The binder covers a patch of β-strands and adjoining loops on 5-hydroxyisourate hydrolase, where leucine, proline and tyrosine side chains lie beside polar and charged residues. The binder is a 117-residue nanobody (VHH).

Target: MSISISSHVLDQNNGKPASGVLMILERWDGEKFQAIAKGKTNQDGRVTKDSWEWSRNESTMNSDIFQAIFQCGDYYASRGIETLYPYVPIVFKLQQIGGHYHIPLLLSPFGYSTYRGS

Starting binder: QVQLQESGGGLVQAGGSLRLSCAASGSSVSDYAMGWYRQAPGKQRELVAVIVGENIHYADSVKGRFTISRDNAKNTVYLQMDSLRPEDTAVYYCNAVDADDLSDQYWGQGTQVTVSS

Computed backbone of the complex, before any changes:
């Protein structure tokens, strides 16, 4: 199965790309979300489709339901900034064949916005 | 790309109101996350309010006093500022962030807001 997901994170607290945000990508297995990949935003605040570290066993799942977890609590804590959010989970569907999702995240310590990107 | 022009700043007494406008040209404001930032003398620039789609959020310091809004037909974003305080004195900047490439940001020239006691 081909999974194509990218993300871009802006730190609205300072108006700059959010570099170094760790991400966990999960897939629904019928009972719970299982981790299938890890990512980290680069200096432009991006995780590209080719930069994920994929788990070996993802091919045994056939759900189209995914969850992206942004470890924004750790990101802000490393900068001495308190935040409402220990992490930000975004659940979405992605068709198993030919689908691509770009996940923009406008992040601040006390609010966030996300939407379907291109 | 989008060009942004702020207006509506000025001198106002504490407790008063001002409405800032950010007129956009070159692209539709609906394609951007639109925001207001401010920078007081000797301070770092700080986020005041953001609108993207139907999602709005505010800095804690302005919640309940400021309202961001968007008029897509006029391609303009507003900041209604009520119950103004001397600590709101700053240069206010309009900001547009491309919805898909969050590194593509555009800024207005700023408009001064001065709140006298």
């Amino acid at each position: 199965m081909s999974i194509s997901i990218s993300s871009h994170v802006l730190d609205q607290n300072n108006g700059k790309p959010a570099s170094g945000v760790l991400m966990i990508l999960e897939r629904w297995d019928g009972e719970k979300f299982q981790a299938i990949a890890k990512g980290k935003t680069n200096q432009d605040g991006r995780v590209t489709k080719d930069s994920w570290e994929w788990s070996r066993n993802e091919s045994t799942m056939n759900s189209d339901i995914f969850q992206a977890i942004f470890q924004c609590g750790d990101y802000y804590a490393s900068r001495g900034i308190e935040t409402l959010y220990p992490y930000v989970p975004i659940v979405f569907k992605l068709q198993q064949i030919g689908g691509h999702y770009h996940i923009p995240l406008l992040l601040s310590p006390f609010g966030y916005s996300t939407y379907r990107g291109s | 790309q989008v060009q942004l022009q702020e207006s509506g700043g000025g001198l106002v007494q504490a407790g008063g109101s001002l409405r800032l406008s950010c007129a956009a040209s070159g692209s539709s404001v609906s394609d951007y996350a639109m925001g207001w930032y401010r920078q007081a003398p000797g301070k770092q620039r700080e986020l005041v309010a953001v609108i993207v789609g139907e999602n709005i959020h505010y800095a804690d310091s302005v919640k309940g006093r400021f309202t961001i809004s968007r008029d897509n037909a006029k391609n303009t974003v507003y900041l209604q500022m009520d119950s103004l305080r001397p600590e709101d004195t700053a240069v206010y900047y309009c900001n547009a962030v491309d919805a898909d490439d969050l590194s593509d940001q555009y800024w207005g020239q700023g408009t001064q807001v001065t709140v006298s006691s």

All structures and effects described here come from computer prediction, not measurement, and real binding may differ. Numbering is sequential along each chain and follows no antibody scheme. Every mutation is in the binder and is made on the baseline, the best design so far.

Design 1 is L102W, in CDR3. The leucine rests against target H8, V9, L10, P104 and L106, and its backbone hydrogen-bonds to H8. The L102W variant is predicted to bind the target far worse. It has no reliable placement on the target, so its contacts are unknown, but tryptophan may be too large for a site that fits leucine.

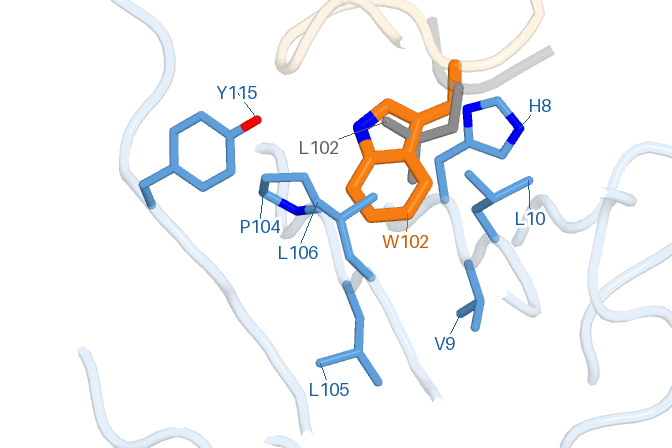
L102W near target H8, L10, P104 and L106, with the old side chain in gray, the new one in orange and target residues in blue. Throughout, dashed lines are the polar contacts of just the one model drawn; the text goes by what most predictions agree on, which may be fewer bonds.

Design 2 is D100T/S103P, also in CDR3. D100 touches target G117 and S118, hydrogen-bonding to S118 and, through its backbone, to target H102. S103 hydrogen-bonds to target H8. Bearing both mutations, the binder is expected to bind much less strongly. The modelled complex is uncertain. Proline could distort the loop, but its effect cannot be separated from the threonine's.

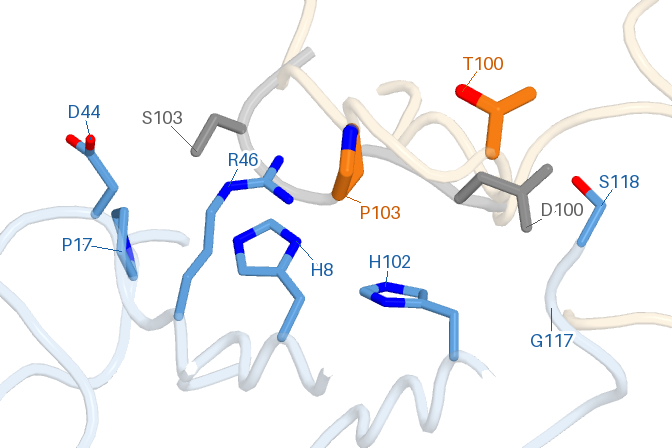
D100T/S103P beside target H8, R46, H102 and S118.

Design 3 is D101L, replacing a CDR3 aspartate that forms a salt bridge with target R46. With D101L in place, the binder is computed to bind far worse. No dependable binding mode emerges. Leucine is close to aspartate in size but uncharged, so losing the charge pair is the likely cause.

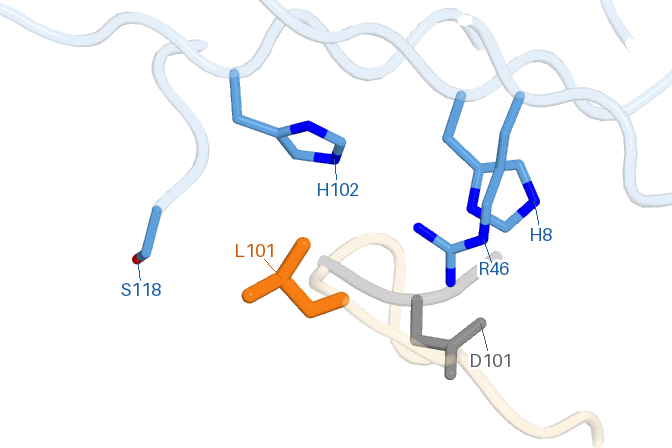
D101L laid onto the baseline's pose, with target H8, R46, H102 and S118.

Design 4 is A99D. This CDR3 alanine lies against target Y115 and makes a backbone hydrogen bond to it. Adding A99D is predicted to make binding much weaker. The aspartate's contacts cannot be assigned, though pressing a charge against an aromatic ring, away from water, is probably costly.

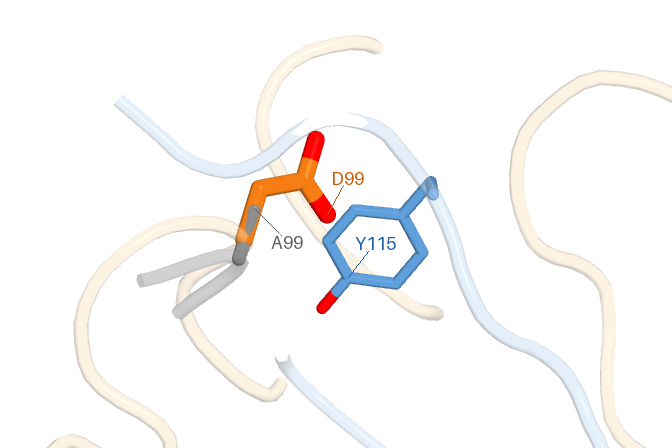
A99D next to target Y115.

Design 5 is S103K, at the serine that hydrogen-bonds to target H8. With S103K, the complex is expected to form much less readily. The model gives no trustworthy arrangement. Lysine may be too long here, and its charge may be unwelcome near target R46.

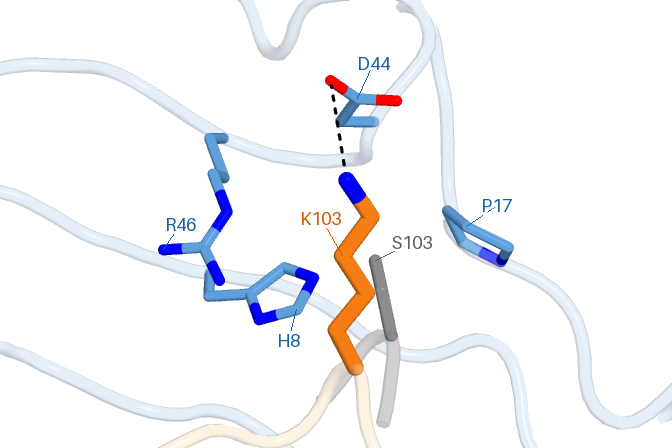
S103K among target H8, P17, D44 and R46.

Design 6 is D101F/Q105N. D101 pairs with target R46, while Q105, further along CDR3, hydrogen-bonds to the backbone of target G15. Relative to the baseline, the pair makes a far poorer predicted binder. Neither new side chain can be placed with confidence. Losing the salt bridge could be enough, as D101L suggests, so the effect of the shorter amide at 105 stays unknown.

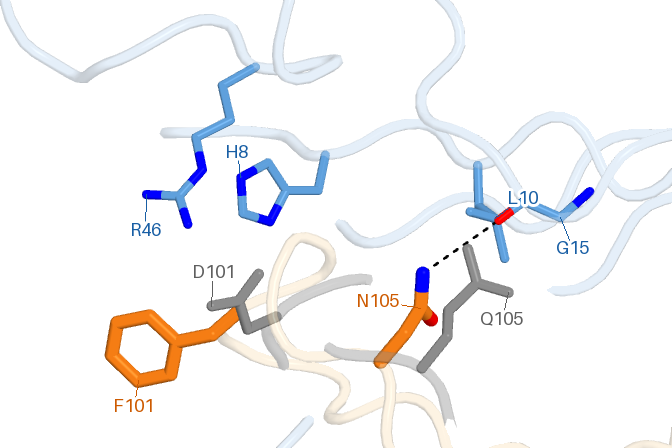
D101F/Q105N with target H8, L10, G15 and R46.

Design 7 is D100F, at the aspartate that contacts target H102, G117 and S118. The D100F variant is predicted to bind worse, though the drop is smaller than in the preceding designs. Its position on the target is unresolved. Phenylalanine offers no side-chain hydrogen bonds and may suit the target's polar C-terminal end poorly.

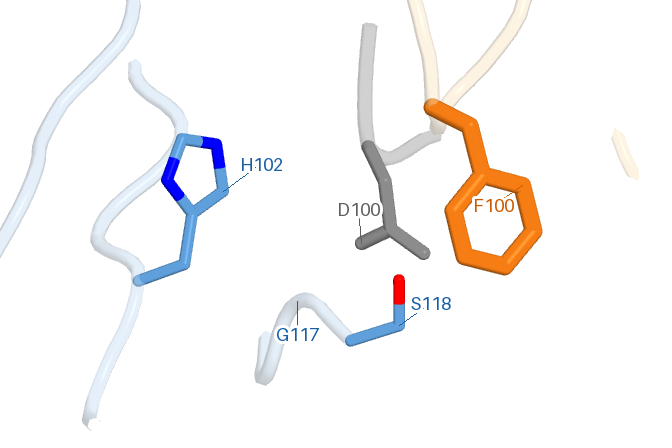
D100F near target H102, G117 and S118.

Design 8 is D100A/S103R, replacing residues that hydrogen-bond to target S118 and H8, respectively. Bearing these mutations, the binder is modelled to bind much less strongly. No clear interface is obtained, and this design alone cannot tell the cost of trimming one side chain from that of enlarging the other.

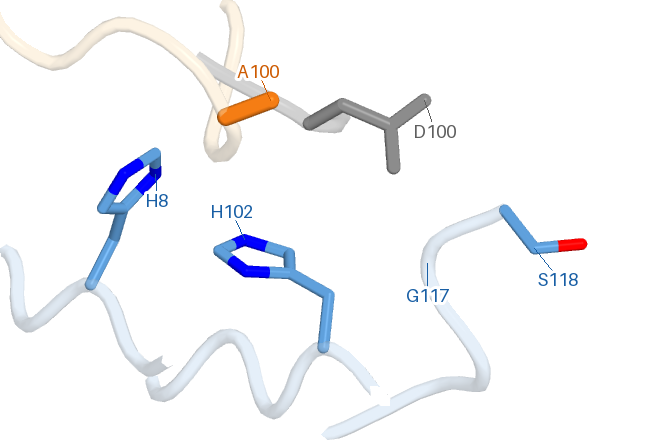
D100A with target H8, H102, G117 and S118.

Design 9 is S103R alone, again at the serine facing target H8. With S103R in place, predicted binding is far worse. The complex is again poorly defined. Arginine is thus enough for a large loss without D100A, perhaps because it shares lysine's length and charge.

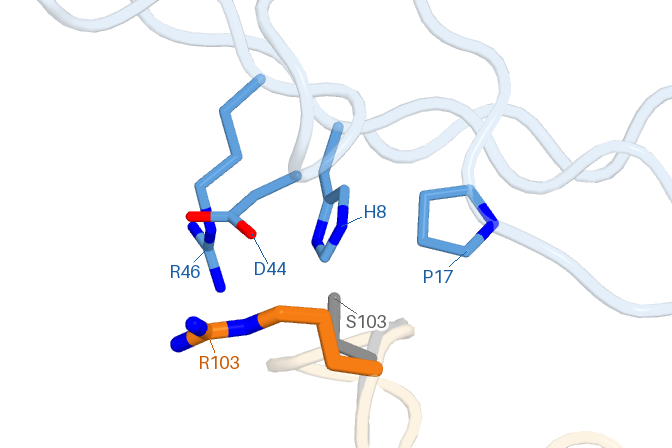
S103R beside target H8, P17, D44 and R46.

Design 10 is L102R, at the leucine seated among target H8, V9, L10, P104 and L106. Adding L102R is expected to weaken binding greatly. The binder finds no convincing position, plausibly because this largely nonpolar site cannot accommodate a long, charged side chain.

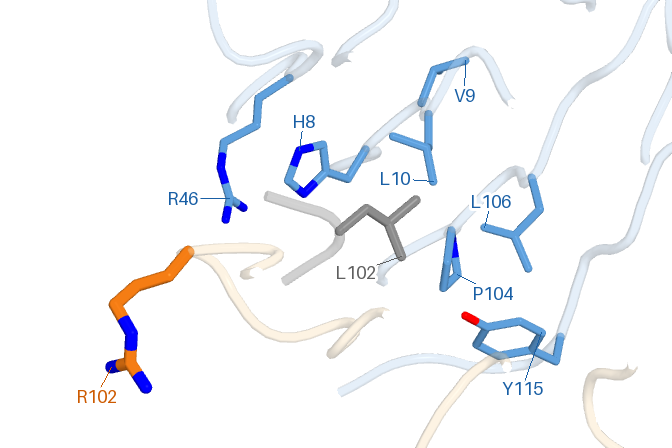
L102R laid onto the baseline's pose, with target H8, L10, R46, P104 and L106.

Design 11 is S103Y, exchanging the serine bonded to target H8 for an aromatic residue that also has a hydroxyl. With S103Y, the complex is predicted to form much less readily. Its contacts are undetermined. Since neutral tyrosine fares like lysine and arginine, bulk is a likelier common cause than charge.

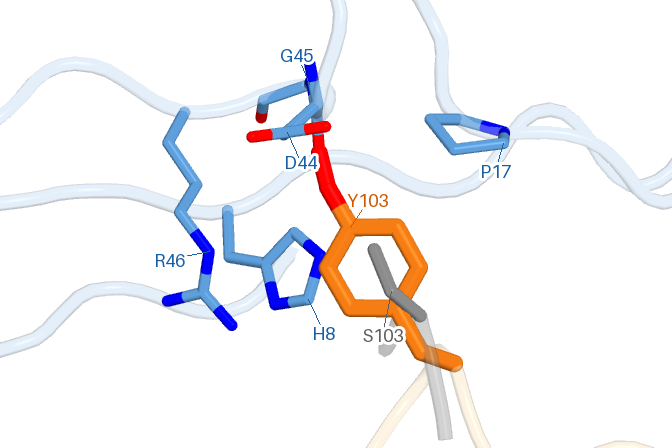
S103Y among target H8, P17, D44, G45 and R46.

Design 12 is L102T, shortening the side chain that reaches target H8, V9, L10, P104 and L106. Relative to the baseline, L102T gives a much poorer binder in the prediction. No reliable pose results. Threonine probably underfills the site, which, taken with tryptophan and arginine, suggests that both size and nonpolar character matter.

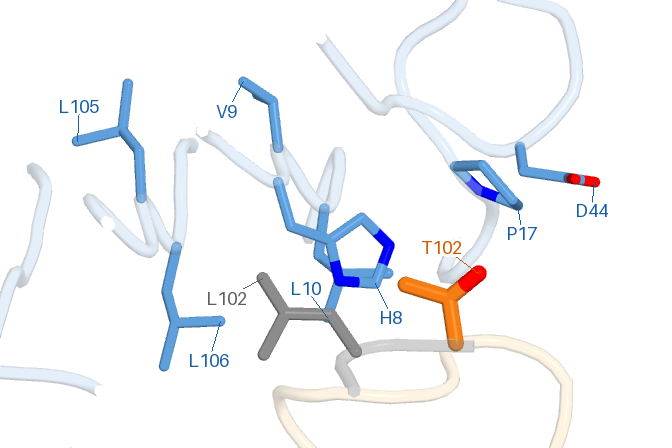
L102T near target H8, V9, L10 and L106.

Design 13 is N55K, in CDR2, where the asparagine only grazes target S113. The N55K variant is predicted to bind about as well. K55 hydrogen-bonds to the backbone of target T114, and binder Q105 gains contact with target L10. Meanwhile, binder D100 loses its packing against target S118 and its hydrogen bonds to target H102 and the S118 backbone. These changes may cancel out. The starting binder remains the baseline.

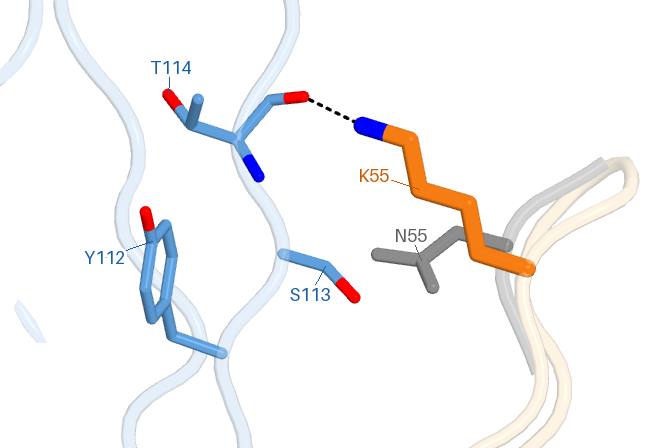
N55K beside target Y112, S113 and T114.

Design 14 is H57Q/D104I. H57, in CDR2, hydrogen-bonds to target Q12, while D104, in CDR3, has no consistent target contact. Bearing H57Q/D104I, the binder is expected to bind more strongly, and it becomes the baseline. Q57 lies against target G111 and Y112 and hydrogen-bonds to the Y112 backbone and to S113. I104 makes no lasting contact. A flexible amide pairing with this strand is a plausible reason for the gain, but neither mutation is tested alone. Binder S103 also loses its hydrogen bond to target H8, suggesting that the serine's small size matters more than that bond.

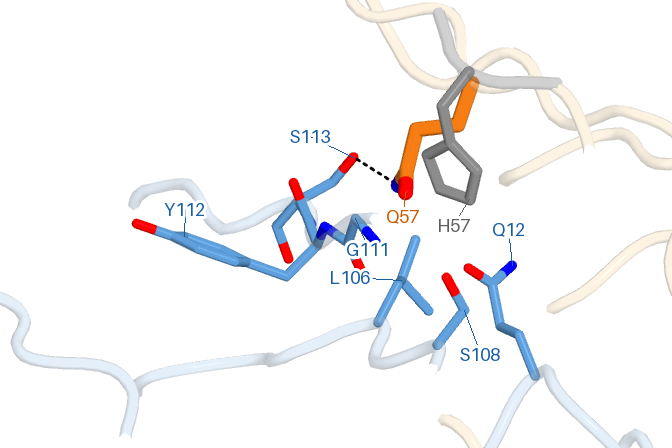
H57Q with target Q12, G111, Y112 and S113.

Design 15 is Q57A/L102T. Q57 contacts target G111 through S113, and L102 occupies the site around target L10 and L106. With both mutations in place, computed binding is far worse, and the baseline stands. The binder cannot be positioned with confidence. L102T already causes a large loss in the starting binder, so this says little about Q57A.

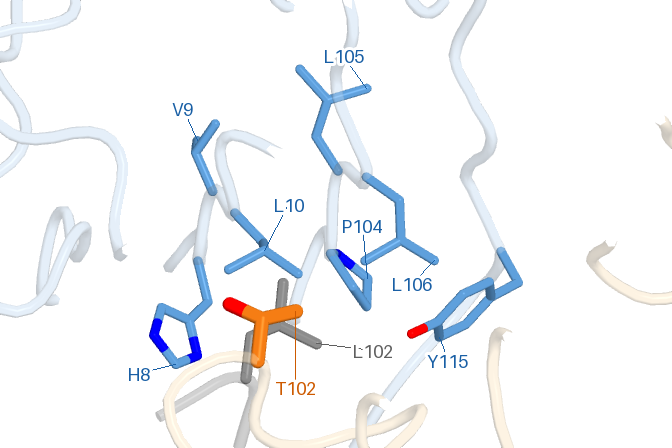
L102T among target H8, L10, P104 and L106.

Design 16 is I56P, at a CDR2 residue with no persistent target contact. Adding I56P is predicted to make binding tighter, and the mutation joins the baseline. Proline makes no steady contact either, but the interface shifts. Binder V52 now meets target S113, and binder Q105 meets target L10. Binder Q57 stops packing against target Y112, and binder D100 loses its hydrogen bonds to target H102 and the S118 backbone. The contacts do not clearly explain the gain, though proline may hold CDR2 in a favorable shape.

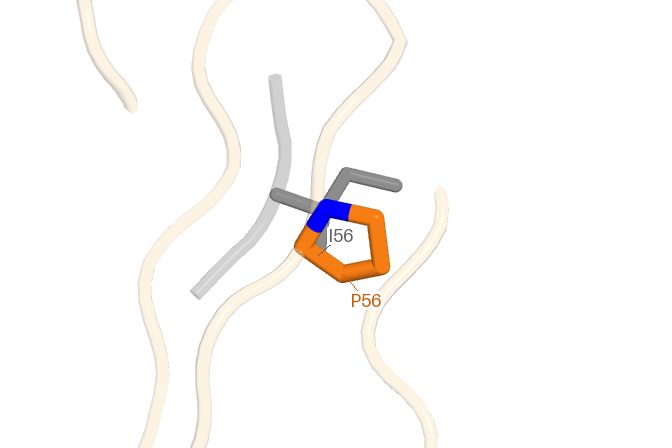
I56P, with no target residue close enough to be drawn.

Design 17 is A99L, at the alanine that touches target Y115 and bonds to it through the backbone. With A99L, the complex is expected to form more readily, and the mutation is kept. L99 retains both interactions and adds no new partner. Its larger nonpolar surface probably covers the tyrosine ring better, which also fits the poor result with aspartate.

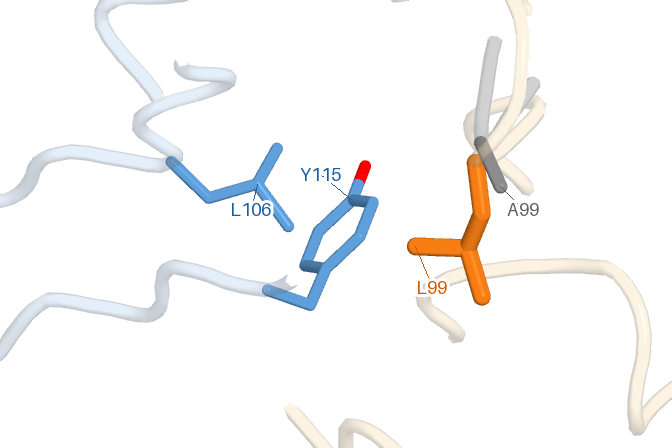
A99L beside target L106 and Y115.

The best design overall is design 17, which carries I56P/H57Q/A99L/D104I. It is predicted to bind far better than the starting binder, and its interface is modelled with moderate confidence.

Final binder: QVQLQESGGGLVQAGGSLRLSCAASGSSVSDYAMGWYRQAPGKQRELVAVIVGENPQYADSVKGRFTISRDNAKNTVYLQMDSLRPEDTAVYYCNAVDLDDLSIQYWGQGTQVTVSS

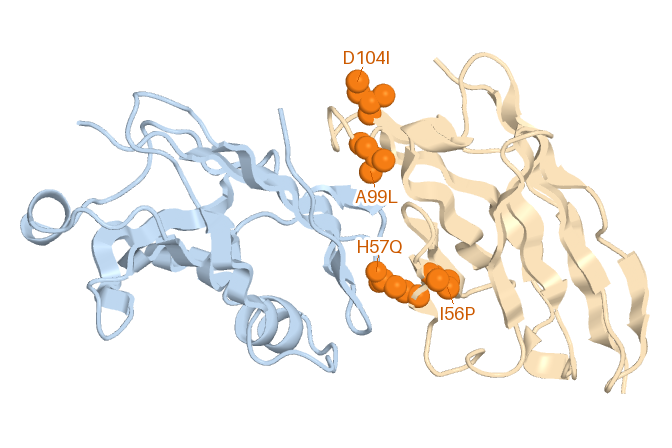
The whole final complex, with the target in pale blue, the binder in pale orange and the I56P/H57Q/A99L/D104I side chains as orange spheres.

For this target, the predictions favor a binder anchored by CDR3. They point to leucine at 102 against target H8, L10, P104 and L106, aspartate at 101 opposite target R46, and a nonpolar side chain such as leucine at 99 against target Y115. Binder V97 and Q105 add contact with target L10, and Q105 also bonds to the backbone of target G15.

In CDR2, they favor proline at 56 and, in combination with I104 in CDR3, glutamine at 57 to hydrogen-bond with target Y112 and S113. In the final model, binder L47, Q57 and A59 meet target F110, binder Y37 and L47 engage target Q12, and binder V52 rests on target S113. Of these positions, only 57 is tested by mutation.

The predictions also favor keeping 103 small and keeping aspartate over phenylalanine at 100, although neither position is among the final model's main contacts. They argue against a bulky, charged or small polar residue at 102, a hydrophobic replacement at 101, and a negative charge at 99.